# Recognizing a charged helical surface with a nanobody

A helical surface that mixes charged and hydrophobic side chains poses a problem of balance: a binder must cover the nonpolar groups without stripping water from charges it cannot pair. Here that surface belongs to a DUF904 domain-containing protein from Alcaligenaceae, and the binder is a nanobody (VHH).

Target sequence: MQDNDYRRLIAQLQEVINDTVKTIDDFEARGMNGELQAEYEQLHAILQKATADQRRYQHALLESVRNQNREGEQGRTDPEI

Starting nanobody: QVQLVESGGGSVQAGGSLRLSCAASGSISGFFYLGWYRQAPGKQRELVAAILPFNIIKYADFVKGRFTISRDNAKNTVYLQMNSLKPEDTAVYYCKAEPSRGYGTDGEGDYWGQGTQVTVSS

Backbone model:
């Protein structure tokens, strides 16, 4: 997976997170937790998964950038020493 | 202000099918709750089916897989496909919409359609 694929997924997941938080807020403001408890729990599960997936992609992107920098540093290592 | 107009009601024999439509005068993509309700004479209005964001769908227990709710945001329309209809399904069917909270929006509360009659005969 290329770095730009990671960046795209992270941004898409941020939209999911924001939309899910807003939906949960709307749900709670209208007191729909009781009758629609299972649906409310589904919203929280979506939020938890999106957040966890985003963290994994953020870590993968940081590791990929770190490896690219390490390869660049190896190519620029001072040969006199 | 959004207006909702139901259509597709009518008379059908038991075991038949009908497809209800609910056309909105504005965009439905900003609504967090879209639902169908029904009311038979002398009875309380009851939920039939609802669709929430992320295609989370709830059906009333009496639906038992016979009905399907869906939406088409491009047409600003919500549908209820009703199969295997029973005389007990005879009622006025209402479309309901609840807007998501938005910046600069003063609208609150629920929007209801005027209803469409469904009659299922033996």
């Amino acid at each position: 997976m290329q770095d730009n694929d990671y960046r795209r997924l992270i941004a898409q997941l941020q939209e999911v997170i924001n939309d899910t938080v807003k939906t949960i807020d709307d749900f709670e403001a209208r007191g729909m937790n009781g009758e629609l408890q299972a649906e409310y729990e589904q919203l929280h599960a979506i939020l938890q998964k999106a957040t966890a997936d985003q963290r994994r992609y953020q870590h993968a992107l940081l590791e990929s950038v770190r490896n690219q920098n390490r390869e660049g540093e190896q190519g620029r290592t001072d040969p006199e020493i | 202000q959004v207006q909702l107009v139901e259509s597709g009601g009518g008379s059908v024999q038991a075991g038949g099918s009908l497809r209800l439509s609910c056309a909105a005068s504005g965009s439905i993509s900003g609504f967090f709750y879209l639902g169908w309700y029904r009311q038979a004479p002398g009875k309380q209005r009851e939920l039939v089916a609802a669709i929430l964001p992320f295609n989370i769908i709830k059906y009333a227990d009496f639906v038992k897989g016979r009905f399907t709710i869906s939406r088409d945001n491009a047409k600003n329309t919500v549908y209820l496909q009703m199969n295997s209809l029973k005389p007990e399904d005879t009622a006025v069917y209402y479309c309901k919409a609840e807007p998501s909270r938005g910046y600069g929006t003063d609208g609150e509360g629920d929007y209801w359609g005027q209803g469409t009659q469904v009659t299922v005969s033996s």

Every effect on binding comes from a computational assessment of the interface, and the structures too are computed rather than measured. Residues are numbered sequentially along each chain, without an antibody numbering scheme. Each design makes substitutions in the best nanobody so far, called the reference, and is compared with it.

## CDR3 and the polar face of the site

The first design changes L to I at position 34 in CDR1 and S to R at position 100 in CDR3. Computed binding stays about level, so the starting nanobody remains the reference. Position 34 makes no steady target contact in either form. R100 replaces the serine's hydrogen bond to target D26 with a salt bridge and hydrogen-bonds to target T23, without net benefit in this pairing.

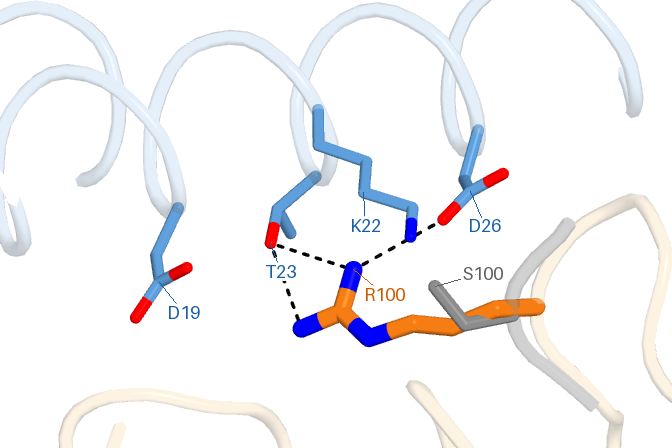
S to R at position 100, with the old side chain gray, the new one orange, and target D19, K22, T23 and D26 blue. Here and below, any dashes link polar atoms that lie close in one sampled model; some don't hold up in repeat predictions, and the text doesn't count them.

Changing P to L at position 53, P to Q at position 99 and S to E at position 100 brings a large predicted loss. In the reference, binder P53 rests on target T23, while the P99 backbone hydrogen-bonds to target R30. The variant cannot be placed reliably. Removing prolines may loosen the loops, and glutamate may repel target D26.

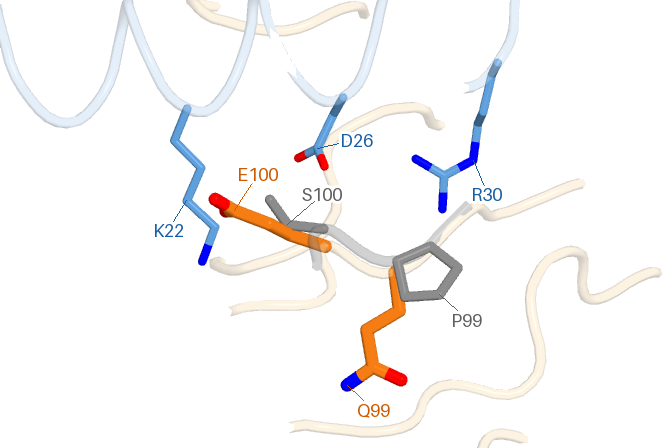
S to E at position 100 and P to Q at position 99, overlaid on the reference pose beside target K22, D26 and R30.

## CDR1, CDR2 and the hydrophobic patches

With F to D at position 32, F to N at position 54 and S to H at position 100, computed binding goes down sharply. Binder F32 ordinarily covers target F27 and M32, and F54 lies against target L43 and I46. No dependable complex emerges, plausibly because small polar groups replace the rings on both patches.

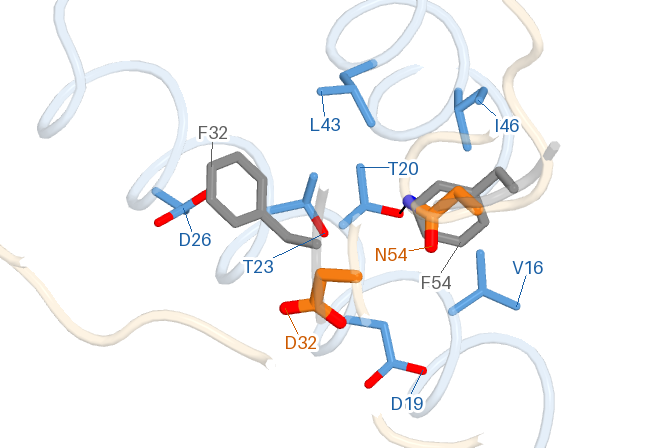
F to N at position 54 and F to D at position 32, with target D19, D26, L43 and I46.

The next design combines F to D at position 32, L to M at position 52 and R to Y at position 101. It roughly ties in the prediction and is not kept. The nanobody, however, sits elsewhere: D32 hydrogen-bonds to target Y57, M52 meets target M1 and D5, and Y101 lies against target R56, H59 and A60. The tie therefore does not show that the original site tolerates these residues.

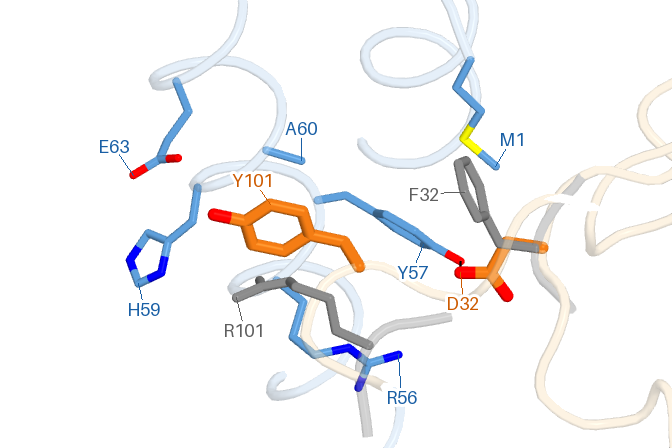
R to Y at position 101 and F to D at position 32, with the old binder overlaid on the new pose near target M1, R56, Y57 and H59.

When CDR1 takes F to L at position 32 and Y to F at position 33, the modelled interface improves, making this the reference. L32 preserves the phenylalanine's contacts with target D26, F27, R30 and M32. F33 keeps target M32 but gives up target L36, which binder L52 now touches. Trimming these side chains may let the hydrophobic cluster settle better, though neither substitution is tested alone.

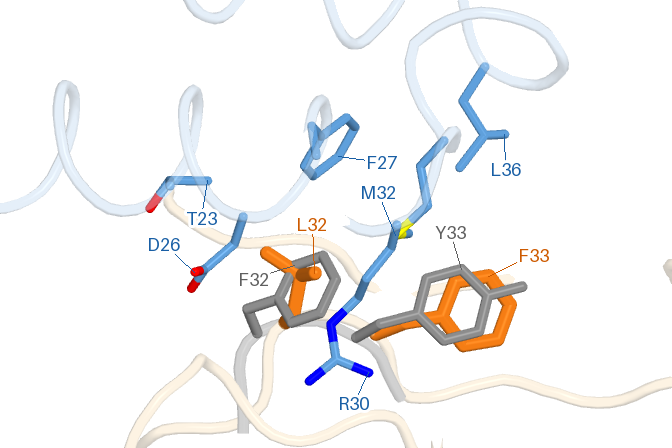
F to L at position 32 and Y to F at position 33, facing target F27, R30, M32 and L36.

## Around target F27, L36 and E39

A design with F to G at position 33, K to Q at position 58 and G to R at position 107 comes out far behind in the prediction. Its placement is uncertain, leaving only the old contacts as clues. Glycine removes the ring that touches target M32, and neutral glutamine cannot reproduce the lysine's salt bridge to target E39. Binder G107 has no steady contact to lose.

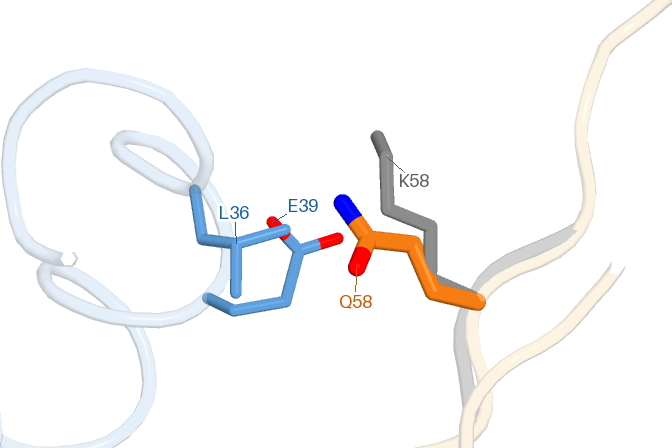
K to Q at position 58, overlaid on the reference pose near target L36 and E39.

Pairing L to Y at position 52 with S to L at position 100 makes the modelled interface deteriorate severely. In the reference, L52 fits among target F27, L36 and E39, whereas S100 now only grazes the target. The variant finds no reliable orientation, perhaps because tyrosine is too bulky for the leucine's place.

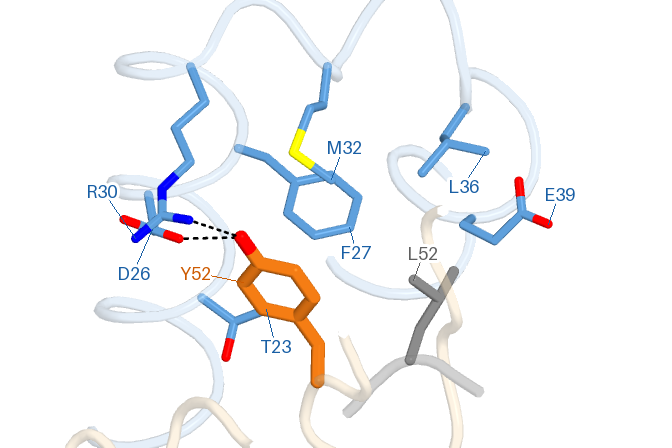
L to Y at position 52, among target F27, M32, L36 and E39.

For L to M at position 32, L to H at position 52 and K to N at position 58, the predicted loss is large. Again the model settles on no clear arrangement. Histidine brings polarity to a largely nonpolar contact, and asparagine lacks the reach and charge to pair with target E39 as lysine does; either could contribute.

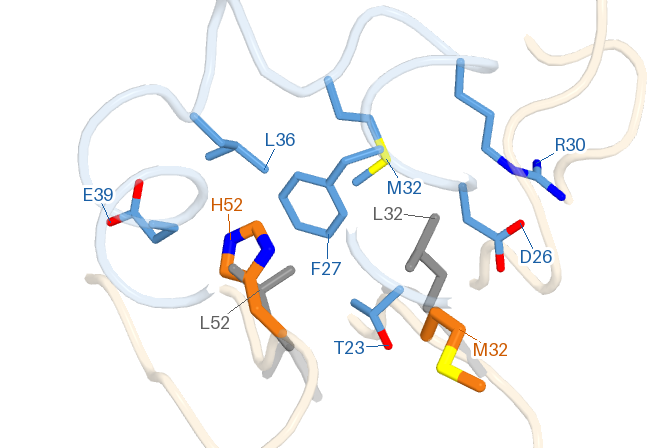
L to M at position 32 and L to H at position 52, overlaid on the reference pose by target F27, M32, L36 and E39.

Another design carries L to I at position 32, L to F at position 52 and G to L at position 107. Computed binding goes down. F52 retains the leucine's partners and L107 makes no steady contact, but I32 loses target F27. Binder S100 gains a hydrogen bond to target K22 as the R101 backbone loses its own, and binder D110 loses a salt bridge to target R30. Shape seems to matter even when hydrophobic character is conserved.

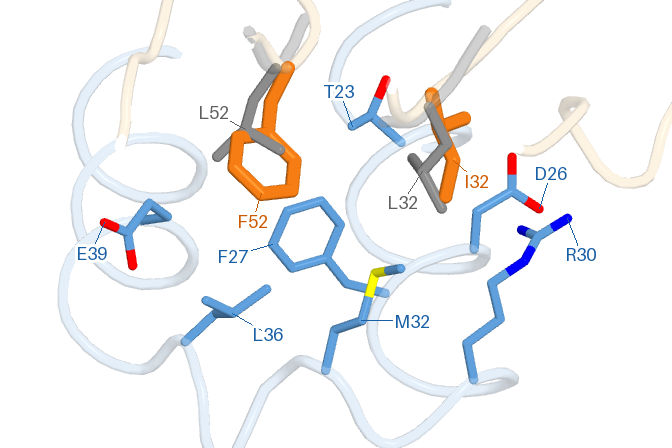
L to I at position 32 and L to F at position 52, with target F27, R30, L36 and E39.

## Target D19, T23 and the surrounding binder loops

With F to Y at position 54, E to I at position 98 and S to R at position 100, computed binding goes up, and all three are carried forward. Y54 still covers target L43 and I46 while adding hydrogen bonds to target D19, T20 and T23, as suits a hydroxyl-bearing ring at a polar boundary. I98 exchanges a salt bridge with target R30 for packing against that residue and target M32. R100 pairs with target D19 and hydrogen-bonds to T23, although binder R101 loses its salt bridge to target D26. The credit belongs to the combination.

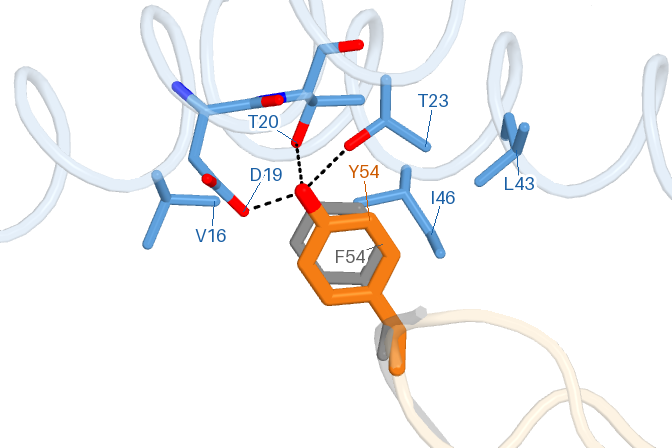
F to Y at position 54, beside target D19, T20, T23, L43 and I46.

Changing F to I at position 31, L to I at position 34 and N to G at position 55 yields a predicted gain and a new reference. None of these CDR1 and CDR2 positions steadily touches the target before or after, and binder Y54 even loses a hydrogen bond to target T20. The contacts do not explain the result; an effect on loop shape is one possibility.

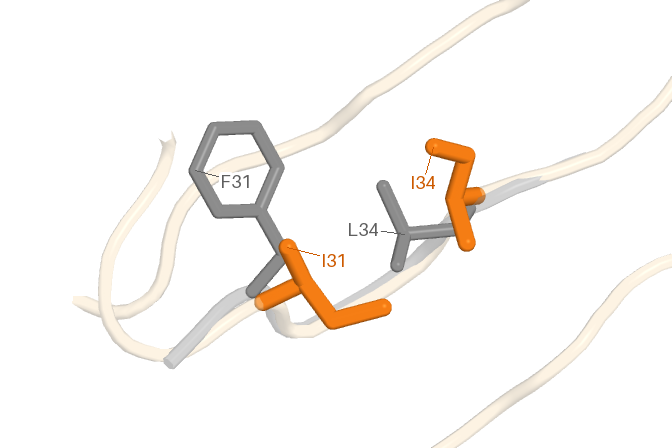
F to I at position 31 and L to I at position 34, with no target residue near enough to draw.

Substituting L to V at position 52 and Y to F at position 54 leaves computed binding essentially unchanged, and the reference stands. Valine keeps target F27 but no longer reaches L36 or E39. Phenylalanine preserves the ring's packing without its hydrogen bonds, and binder R101 loses a backbone hydrogen bond to target D26. This suggests that the ring at position 54 matters more than its hydroxyl.

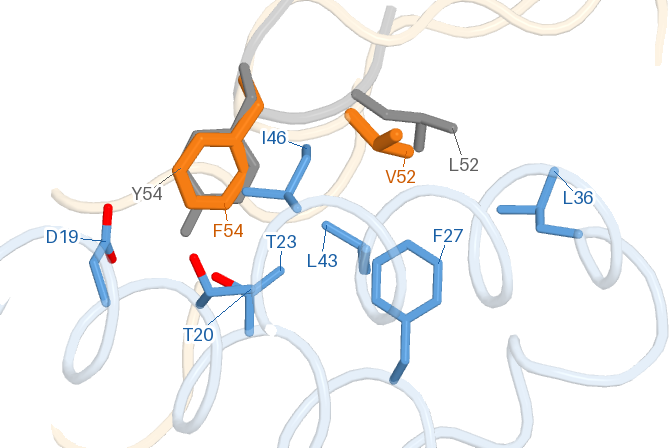
Y to F at position 54 and L to V at position 52, with target D19, T23, F27, L43 and I46.

The design with L to M at position 32, L to G at position 52 and Y to V at position 54 falls far behind in the prediction. M32 leaves the target's F27 and M32, touching only its T23 and D26. V54 keeps target L43 and I46 but abandons D19, T20 and T23, and the backbone at binder positions 52, 54 and 55 now hydrogen-bonds to target E39. CDR2 appears to shift, with new bonds that fail to compensate for lost side-chain packing.

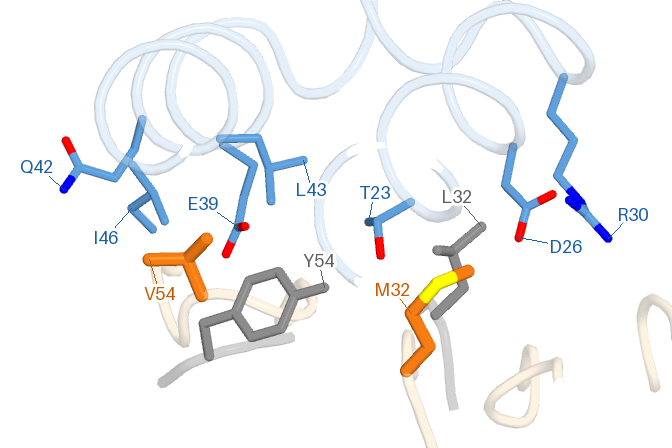
Y to V at position 54 and L to M at position 32, near target T23, D26, E39, L43 and I46.

## The charged rim and its nonpolar neighbours

Combining L to Y at position 52, R to Y at position 100 and R to Y at position 101 sends computed binding steeply down. In the current reference, R100 forms a salt bridge with target D19, and R101 again forms one with target D26. Tyrosine can supply neither, and it may also crowd position 52. Without a trustworthy model of the complex, both reasons remain inferences.

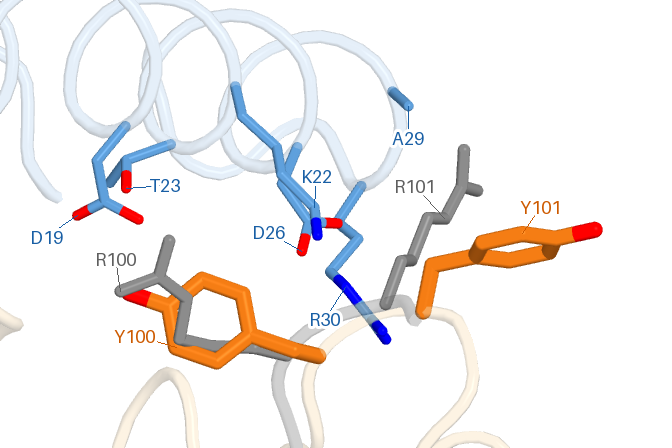
R to Y at positions 100 and 101, overlaid on the reference pose along target D19, K22, D26 and R30.

After F to V at position 33, L to F at position 52 and Y to R at position 103, the modelled interface deteriorates greatly. V33 only brushes target M32, which F52 now reaches and binder I98 loses. R103 gains a salt bridge to target D19 while R100 loses its own, so the acid merely changes partners. Binder L47 also parts from target E35. Disturbed hydrophobic packing is a plausible cause.

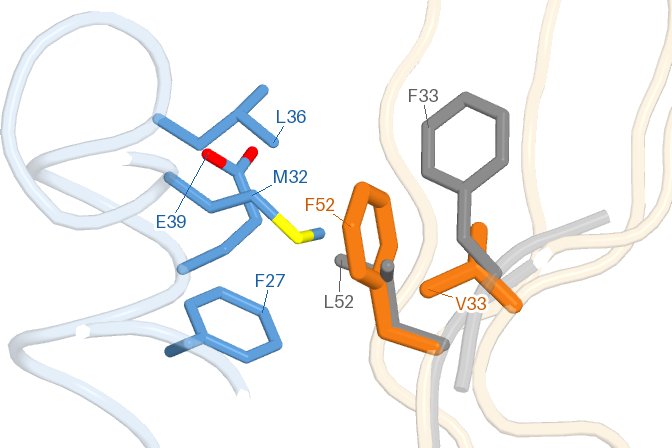
L to F at position 52 and F to V at position 33, facing target F27, M32, L36 and E39.

A design with L to R at position 32, R to T at position 100 and G to D at position 102 shows a predicted loss. R32 gains a salt bridge to target D26 and a hydrogen bond to T23, but leaves target F27 and M32. Neither T100 nor D102 holds a steady contact, so the salt bridge from position 100 to target D19 disappears. Binder Y54 trades its hydrogen bonds to target D19 and T23 for bonding to T20. The new polar contacts apparently do not repay those surrendered.

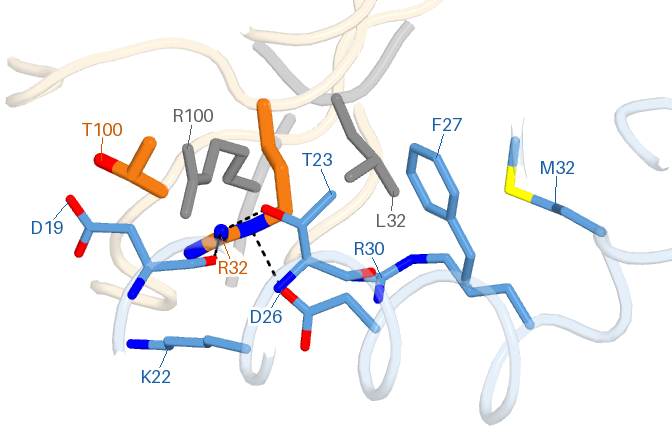
L to R at position 32 and R to T at position 100, with target D19, T23, D26, F27 and M32.

## The interface as a whole

The best design comes out far ahead of the start in the prediction, with a confidently modelled interface. Its substitutions leave I31, L32, F33 and I34 in CDR1, Y54 and G55 in CDR2, and I98 and R100 in CDR3.

Final nanobody: QVQLVESGGGSVQAGGSLRLSCAASGSISGILFIGWYRQAPGKQRELVAAILPYGIIKYADFVKGRFTISRDNAKNTVYLQMNSLKPEDTAVYYCKAIPRRGYGTDGEGDYWGQGTQVTVSS

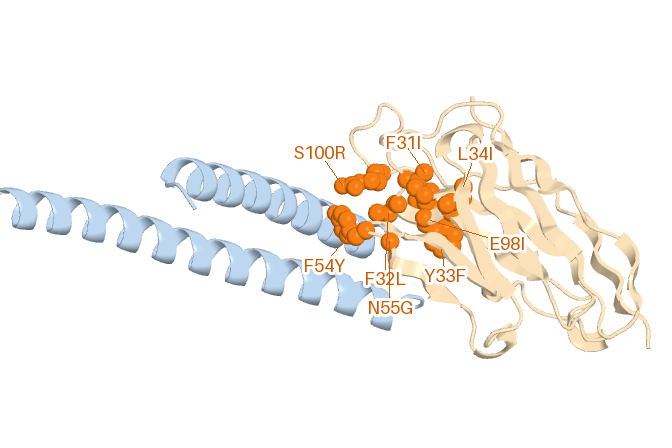
The final complex, with the target pale blue, the binder pale orange and side chains that differ from the start as orange spheres.

The predictions favor a closely fitted hydrophobic centre. Binder L32, F33, L52 and I98 together cover target F27, M32 and L36. An aromatic ring at position 54, tyrosine or phenylalanine, spans from target T20 and T23 to L43 and I46, with binder I56 alongside.

Around that centre they favor long, positively charged side chains facing the target's acids: binder R100 with D19, R101 with D26 and K58 with E39. Hydrogen bonds from the CDR3 backbone to target K22, D26 and R30, and from framework Y37 to target E35, complete the rim.

At this site, the predictions disfavor designs that put a ring or glycine at position 52, shrink position 33 or 54 to a small side chain, or remove the positive charges from the rim. Because every substitution arrives with others, these are patterns across designs, and no single residue's contribution is isolated.